Designing a nanobody against a Caulobacter protein

The target is a nuclear transport factor 2 family protein from an unclassified Caulobacter: MTLCLPEFIHRYFAAEAAGNSAELAATFAPDGAVRDEGRDIRGAAAIAAWIDAAKARYGNTTEPLRTFEAGGRIHVIARVTGNFPGSPIELDHRFTQSRLGITSLEIG

The starting nanobody, numbered sequentially like the target: EVKLVESGGGLVQPGGSLRLSCAASGSIFRLNIMGWYRQTPGKQRDLVADISTDGTTRYGDSVKGRFTISRDNTKNTVYLQMNSLKPEDTAVYYCYGRGSFPRAYWGQGTQVTVSS

In silico complex, binder last:
């Protein structure tokens, strides 16, 4: 990966690429959450289950393309490819973080 | 499943204003992010604006300061106020919403024409 990303966010995408949902979940701070379907998904087990469910259903893979900061968030535009209508799609991964890890992720 | 219905497009003179609306309906739940893309013939769809459930907004560079996005989470509706319209704003405007990762939903589009 050639993008300059904060360490936890770099690890998030590396773990996603490796299919390692436990390591992906470990990049989140203890109070960290993924926002999906209008709700927060909190805790390592739930976050790992969230990405596992998507990959099981869609076989999705993610390629980070570019990054910028806006609105107090770190944005990573990534190409998501998988077995879903409209694939491939570029999605904005909007992160916040603390010293302890990723505090929020919303993908849009 | 999820259906997005746009309204508010039309013909306007340069310098004029339009307000677009998009209502989401279906079996669910609030979409994470709602927004607008626009497309001219032969080009890719370009982001105009989007807004998350917590009110965080993003705007394309060419519309900053002229367009304002807002949403009513209780109605699953997003609005785009377009002021100071220019001929280059002429396009089909598509509502979109983000469902379960990685799914996205699109409206059928509404034509906006800015002509003098």
């Amino acid at each position: 990966m050639t993008l300059c990303l904060p360490e936890f966010i770099h690890r998030y995408f590396a773990a996603e690429a490796a299919g390692n949902s436990a390591e992906l979940a470990a990049t989140f701070a203890p109070d960290g959450a993924v926002r999906d379907e209008g709700r927060d998904i909190r805790g390592a087990a739930a976050i790992a289950a969230w990405i596992d469910a998507a990959k099981a259903r869609y076989g999705n893979t993610t390629e980070p393309l570019r990054t910028f900061e806006a609105g107090g968030r770190i944005h990573v535009i990534a190409r998501v490819t998988g077995n879903f209508p409209g694939s491939p799609i570029e999605l904005d991964h909007r992160f916040t973080q603390s010293r302890l890890g990723i505090t929020s992720l919303e993908i849009g | 499943e999820v259906k997005l219905v746009e309204s508010g497009g039309g013909l306007v003179q340069p310098g004029g204003s339009l307000r677009l609306s998009c209502a989401a309906s279906g079996s669910i739940f609030r979409l994470n992010i709602m927004g607008w893309y626009r497309q001219t013939p032969g080009k890719q769809r370009d982001l105009v604006a989007d807004i998350s459930t917590d009110g965080t907004t993003r705007y394309g560079d060419s519309v900053k300061g002229r367009f304002t996005i807002s949403r009513d989470n209780t109605k699953n509706t997003v609005y785009l106020q377009m002021n100071s319209l220019k001929p280059e704003d002429t396009a089909v405007y598509y509502c979109y919403g983000r469902g379960s990762f990685p799914r996205a939903y699109w409206g059928q589009g509404t034509q906006v024409t800015v002509s003098s």

All structures and binding effects here are computed predictions; none has been measured.

The first candidate combines I33->V, T53->R, R98->N and F101->A. In the starting parent, I33 rests on target E106 and G108, T53 grazes E106, and R98 lies against L91 and G108. Binder F101, in CDR3, hydrogen-bonds through its backbone to target D36 and fills a pocket of W50, A54, V80, L91 and I107. The predicted effect is negative, and no reliable pose emerges. Emptying that hydrophobic pocket is a plausible cause, though the swaps cannot be separated.

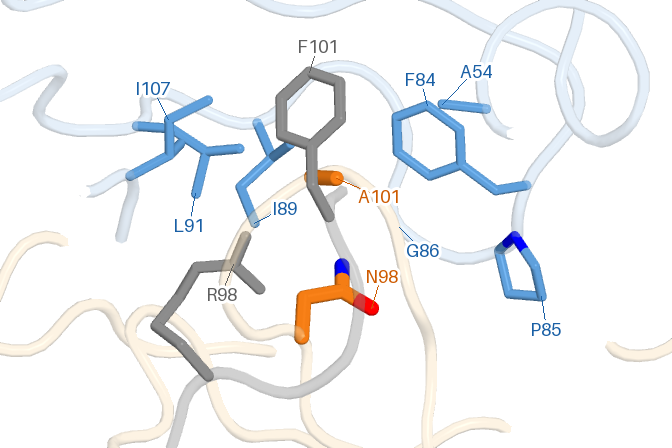
F101->A and R98->N near target A54, L91 and I107, with old side chains gray, new ones orange and target residues blue. The close-ups each come from a single predicted structure, whose polar contacts are dashed; the text counts only contacts that most of the models share.

Next, T53->S alone changes the CDR2 residue that grazes target E106. It comes out ahead in the prediction and becomes the parent. Serine hydrogen-bonds to target R35, and binder R103 no longer sits near the like charge of target R57. Removing a methyl group may let the hydroxyl orient better.

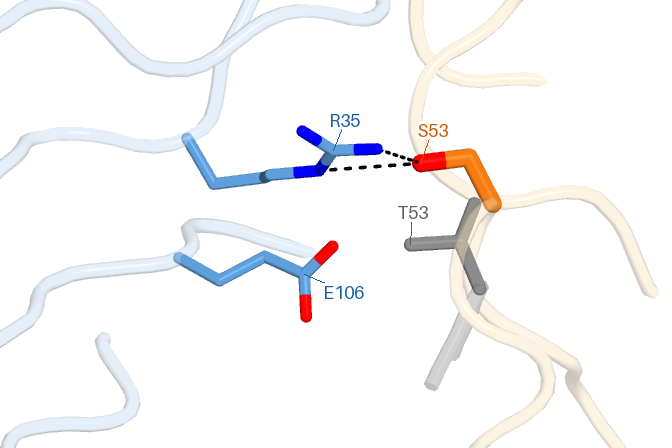
T53->S with target R35 and E106.

N32->L, I33->P, D50->H and F101->Y arrive together. Binder N32 hydrogen-bonds to target R35 and E106, I33 touches E106, D50 forms a salt bridge with target R94, and F101 occupies the pocket. The predicted effect is positive, and all four carry forward. L32 meets target E37, P33 makes only glancing contacts, and H50 bonds to the backbone of target G108. Y101 stays in the pocket and adds a hydrogen bond to target N60, suggesting that this largely nonpolar site welcomes a polar tip.

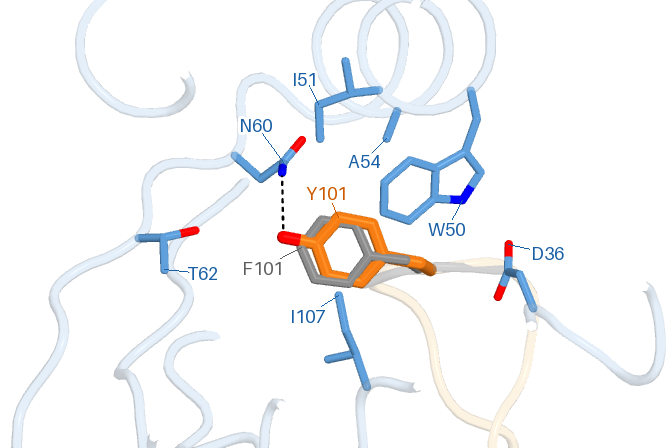
F101->Y with target D36, W50, A54, N60 and I107.

P33->Y replaces the CDR1 proline that brushes target R94, E106 and G108. This candidate comes out far behind in the prediction. Tyrosine hardly reaches E106, the pose shifts, and binder H50 loses its bond to G108. The ring is probably too bulky for the parent's arrangement.

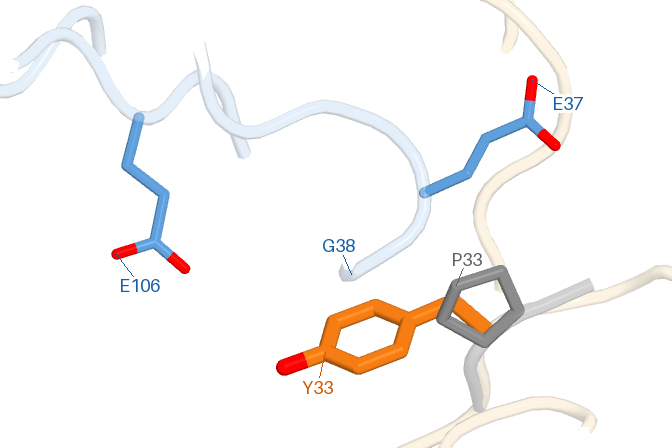
P33->Y with target E37, G38 and E106, the old binder laid onto the new pose.

Another candidate pairs R58->Q with Y101->W. Binder R58 forms a salt bridge with target D92, while Y101 sits against target W50, A54 and I107 and bonds to N60. The predicted effect is strongly negative, with no dependable pose. Tryptophan may overfill the pocket, the lost charge pair may matter, or both.

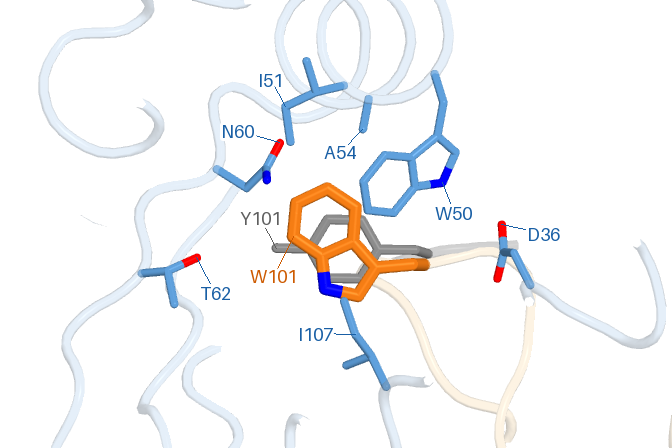
Y101->W with target W50, A54, N60 and I107.

P33->N and T56->L change the lightly touching proline and a threonine with no lasting target contact. The pair comes out ahead in the prediction and is kept. N33 hydrogen-bonds to target E106 and the G108 backbone, and binder W106 gains a hold on target P85. L56 still has no steady partner, so the small amide is the likelier contributor, although this candidate does not isolate it.

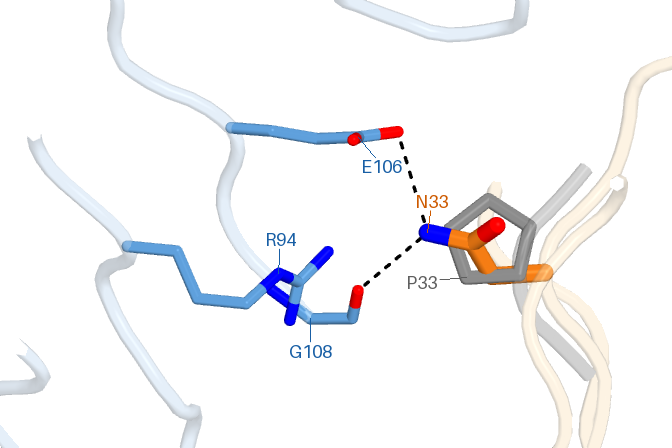
P33->N with target R94, E106 and G108.

Now consider I28->F, N33->L, Y101->G and P102->L. Binder I28 touches target E37, N33 bonds to E106 and G108, Y101 fills the pocket, and P102 lies against target Y58, N60 and F84. In the prediction, the candidate falls far behind. The pose shifts, and although F28, L33 and L102 all find surfaces to rest on, the side-chain hydrogen bonds at 33 and 101 vanish. G101 retains only the backbone bond to target D36. Nonpolar contact elsewhere apparently cannot replace those bonds and the ring.

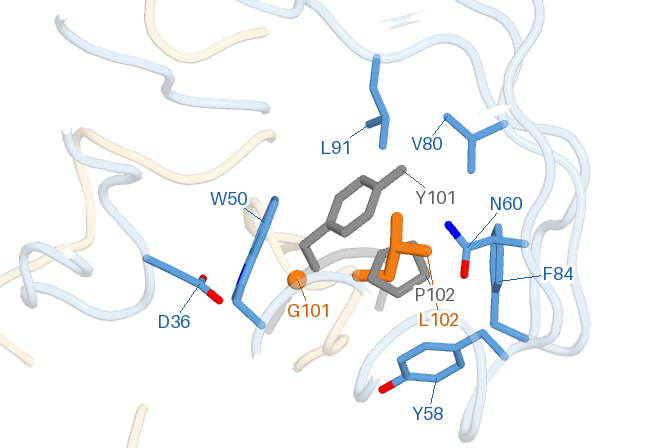
Y101->G and P102->L with target D36, W50, Y58, N60 and V80.

The next set is L32->N, S100->G, Y101->F and P102->I. In the parent, L32 grazes target E37, S100 hydrogen-bonds to it, Y101 bonds to target N60 and T62, and P102 touches Y58, N60 and F84. Here the predicted effect is strongly negative. In a shifted pose, N32 bonds to target R94 and I107, F101 keeps the pocket, and I102 touches Y58 and F84, but G100 makes little contact. Losing the hydroxyls at 100 and 101 may outweigh the new bonds.

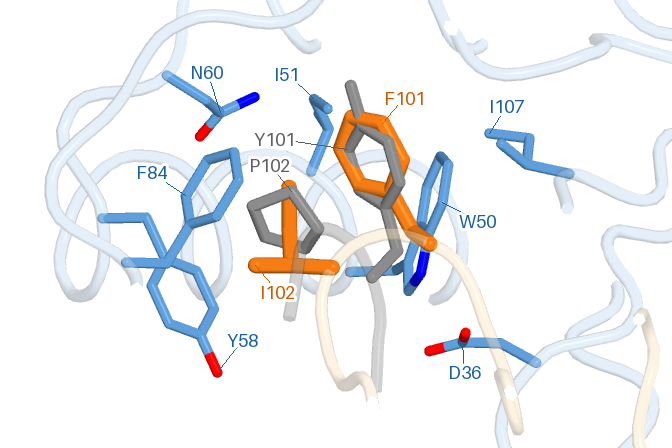
Y101->F and P102->I with target W50, Y58, N60 and F84.

H50->D restores the starting residue where histidine touches target G108 and bonds to its backbone. The prediction puts it far behind the parent. Aspartate finds no steady partner, not even its earlier one, target R94, and binder N33 also loses its G108 bond. Histidine can donate a hydrogen bond where a charged aspartate cannot, which may explain the preference.

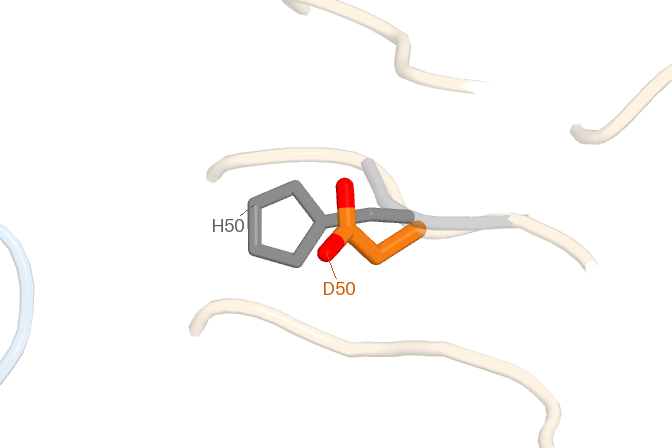
H50->D, with the old binder laid onto the new pose and no target residue close enough to draw.

Y96->E and G99->Y alter CDR3, where Y96 leans on target I89 and G99 skims target D36 and E37. Their predicted effect is strongly negative. Y99 gains packing and a backbone hydrogen bond with E37, but E96 scarcely meets I89, and binder N33 loses both its bonds. A charge beside a hydrophobic residue, or bulk replacing a flexible glycine, could disturb the neighboring loop.

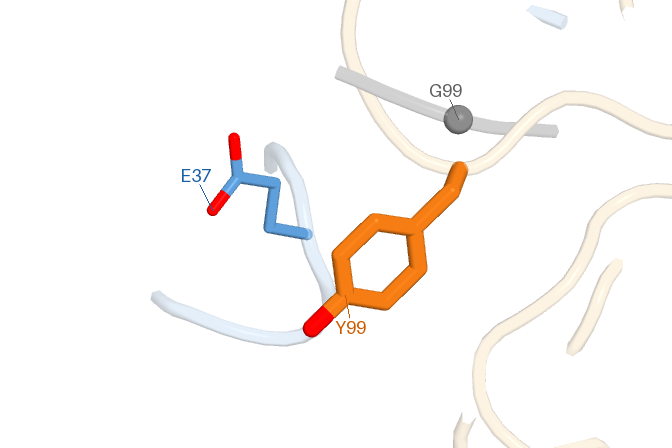
G99->Y with target E37.

Y105->N replaces a tyrosine that lies against target E37 and hydrogen-bonds to it. The candidate comes out ahead in the prediction and is the new parent. N105 has no persistent target contact, while binder R98 gains a bond to the backbone of target I107. Other contacts are lost, so the interface does not readily explain the gain.

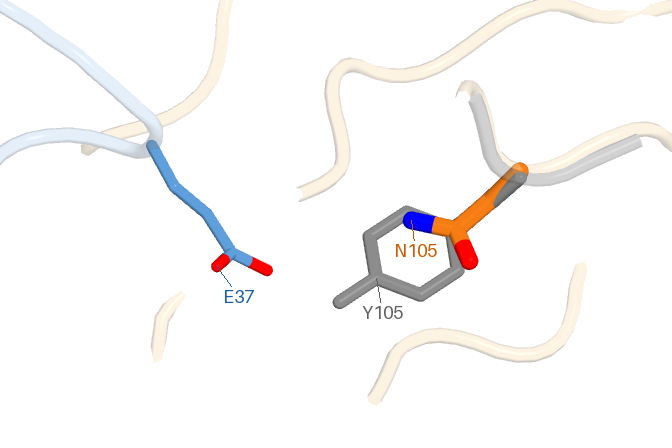
Y105->N with target E37.

N33->Y, R98->N, S100->D and R103->P each replace a hydrogen-bonding residue. Their target partners are E106 and G108 for N33, I107 for R98, E37 for S100, and Y58 for R103. The predicted effect is large and negative, and the binder cannot be placed reliably. Possible causes include bulk at 33, an acid facing E37, and a proline constraining CDR3.

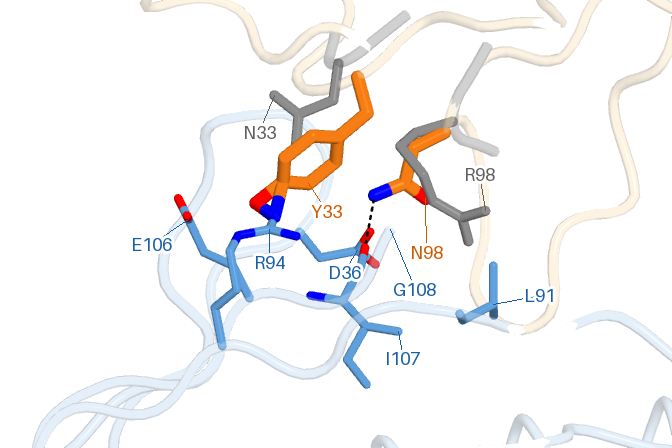
N33->Y and R98->N with target L91, E106, I107 and G108.

N33->P on its own removes the amide that bonds to target E106 and G108. It comes out behind in the prediction. Proline still touches both residues but bonds to neither, and binder S100 and W106 lose hydrogen bonds too. This single swap supports the inference that position 33 benefits from polar bonding beyond simple contact.

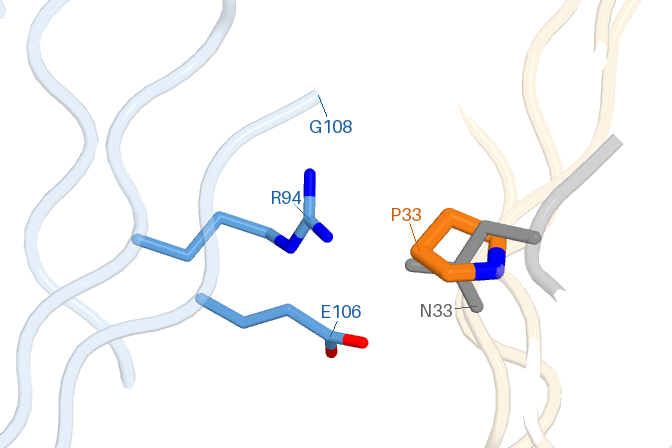
N33->P with target R94, E106 and G108.

Another candidate carries R58->N, S100->R, Y101->L and P102->S. Binder R58 pairs with target D92, S100 bonds to E37, Y101 fills the pocket, and P102 rests on target Y58, N60 and F84. The result is far behind in the prediction, with no trustworthy pose. Giving up a salt bridge and the fit of three adjacent CDR3 residues probably removes too much support.

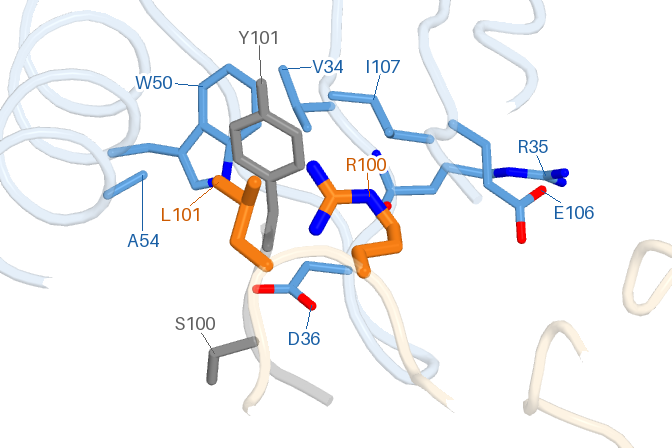
Y101->L and S100->R with target D36, W50, A54 and I107.

N33->P and H50->D together replace both residues that bond to the target G108 backbone, with N33 also bonding to E106. The predicted effect is negative. P33 rests on E106 and G108, D50 only grazes G108, and binder R58 loses its salt bridge. Lost hydrogen-bond donors are again a likely reason, but the contacts do not explain why the setback is smaller than for H50->D alone in the earlier parent.

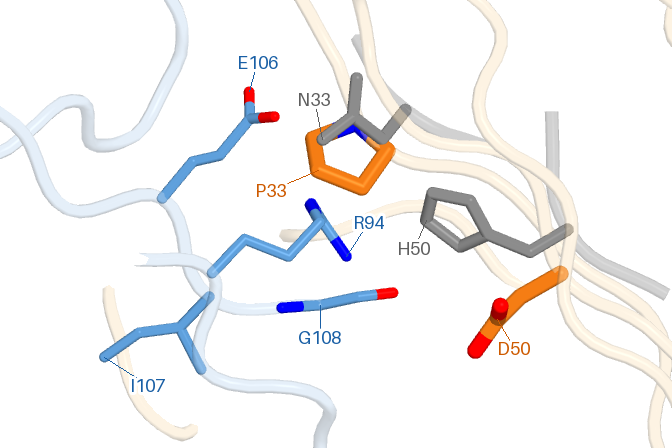
N33->P and H50->D with target R94, E106, I107 and G108.

S100->G and Y101->F remove the hydroxyls that bond to target E37 and N60, respectively. In the prediction, this pair comes out behind. G100 bonds to E37 through its backbone, and F101 fills the pocket, reaching target V80 and L91, but lacks the N60 bond. At least one hydroxyl seems useful, though glycine's flexibility could also contribute.

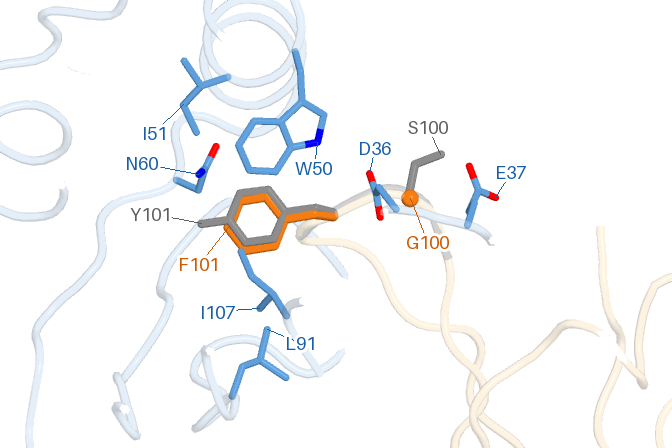
Y101->F and S100->G with target E37, W50, N60 and L91.

The best design is the parent produced by Y105->N, which comes out far ahead of the start in the prediction and has a confidently modelled interface. Relative to the start, it carries N32->L, I33->N, D50->H, T53->S, T56->L, F101->Y and Y105->N.

Its sequence: EVKLVESGGGLVQPGGSLRLSCAASGSIFRLLNMGWYRQTPGKQRDLVAHISSDGLTRYGDSVKGRFTISRDNTKNTVYLQMNSLKPEDTAVYYCYGRGSYPRANWGQGTQVTVSS

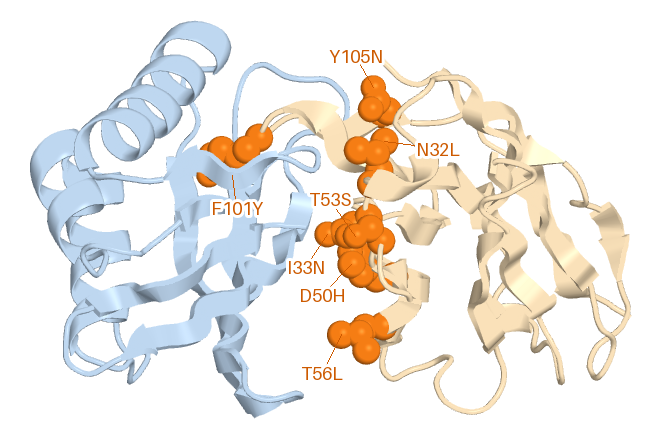
The whole final complex, with the target pale blue, the binder pale orange and side chains that differ from the start as orange spheres.

Against this target, the predictions favor an aromatic ring at binder position 101, preferably tyrosine, which fits against target W50, A54 and I107 while bonding to N60. They also favor hydrogen-bond donors facing the end of the target chain: a small asparagine at 33 for E106 and G108, and histidine at 50 for G108.

The supporting positions are less well isolated. The favored design keeps a small hydroxyl at 100 and aliphatic side chains at 28 and 32 around target E37, proline at 102 against target Y58 and F84, and arginines at 58, 98 and 103 for target D92, I107 and Y58. Its framework aromatics Y37 and W106 cover target I89. The predictions disfavor tyrosine at 33, proline in place of asparagine there, and aspartate at 50. Every candidate that removes or enlarges the ring at 101 also falls behind, though always with other swaps alongside.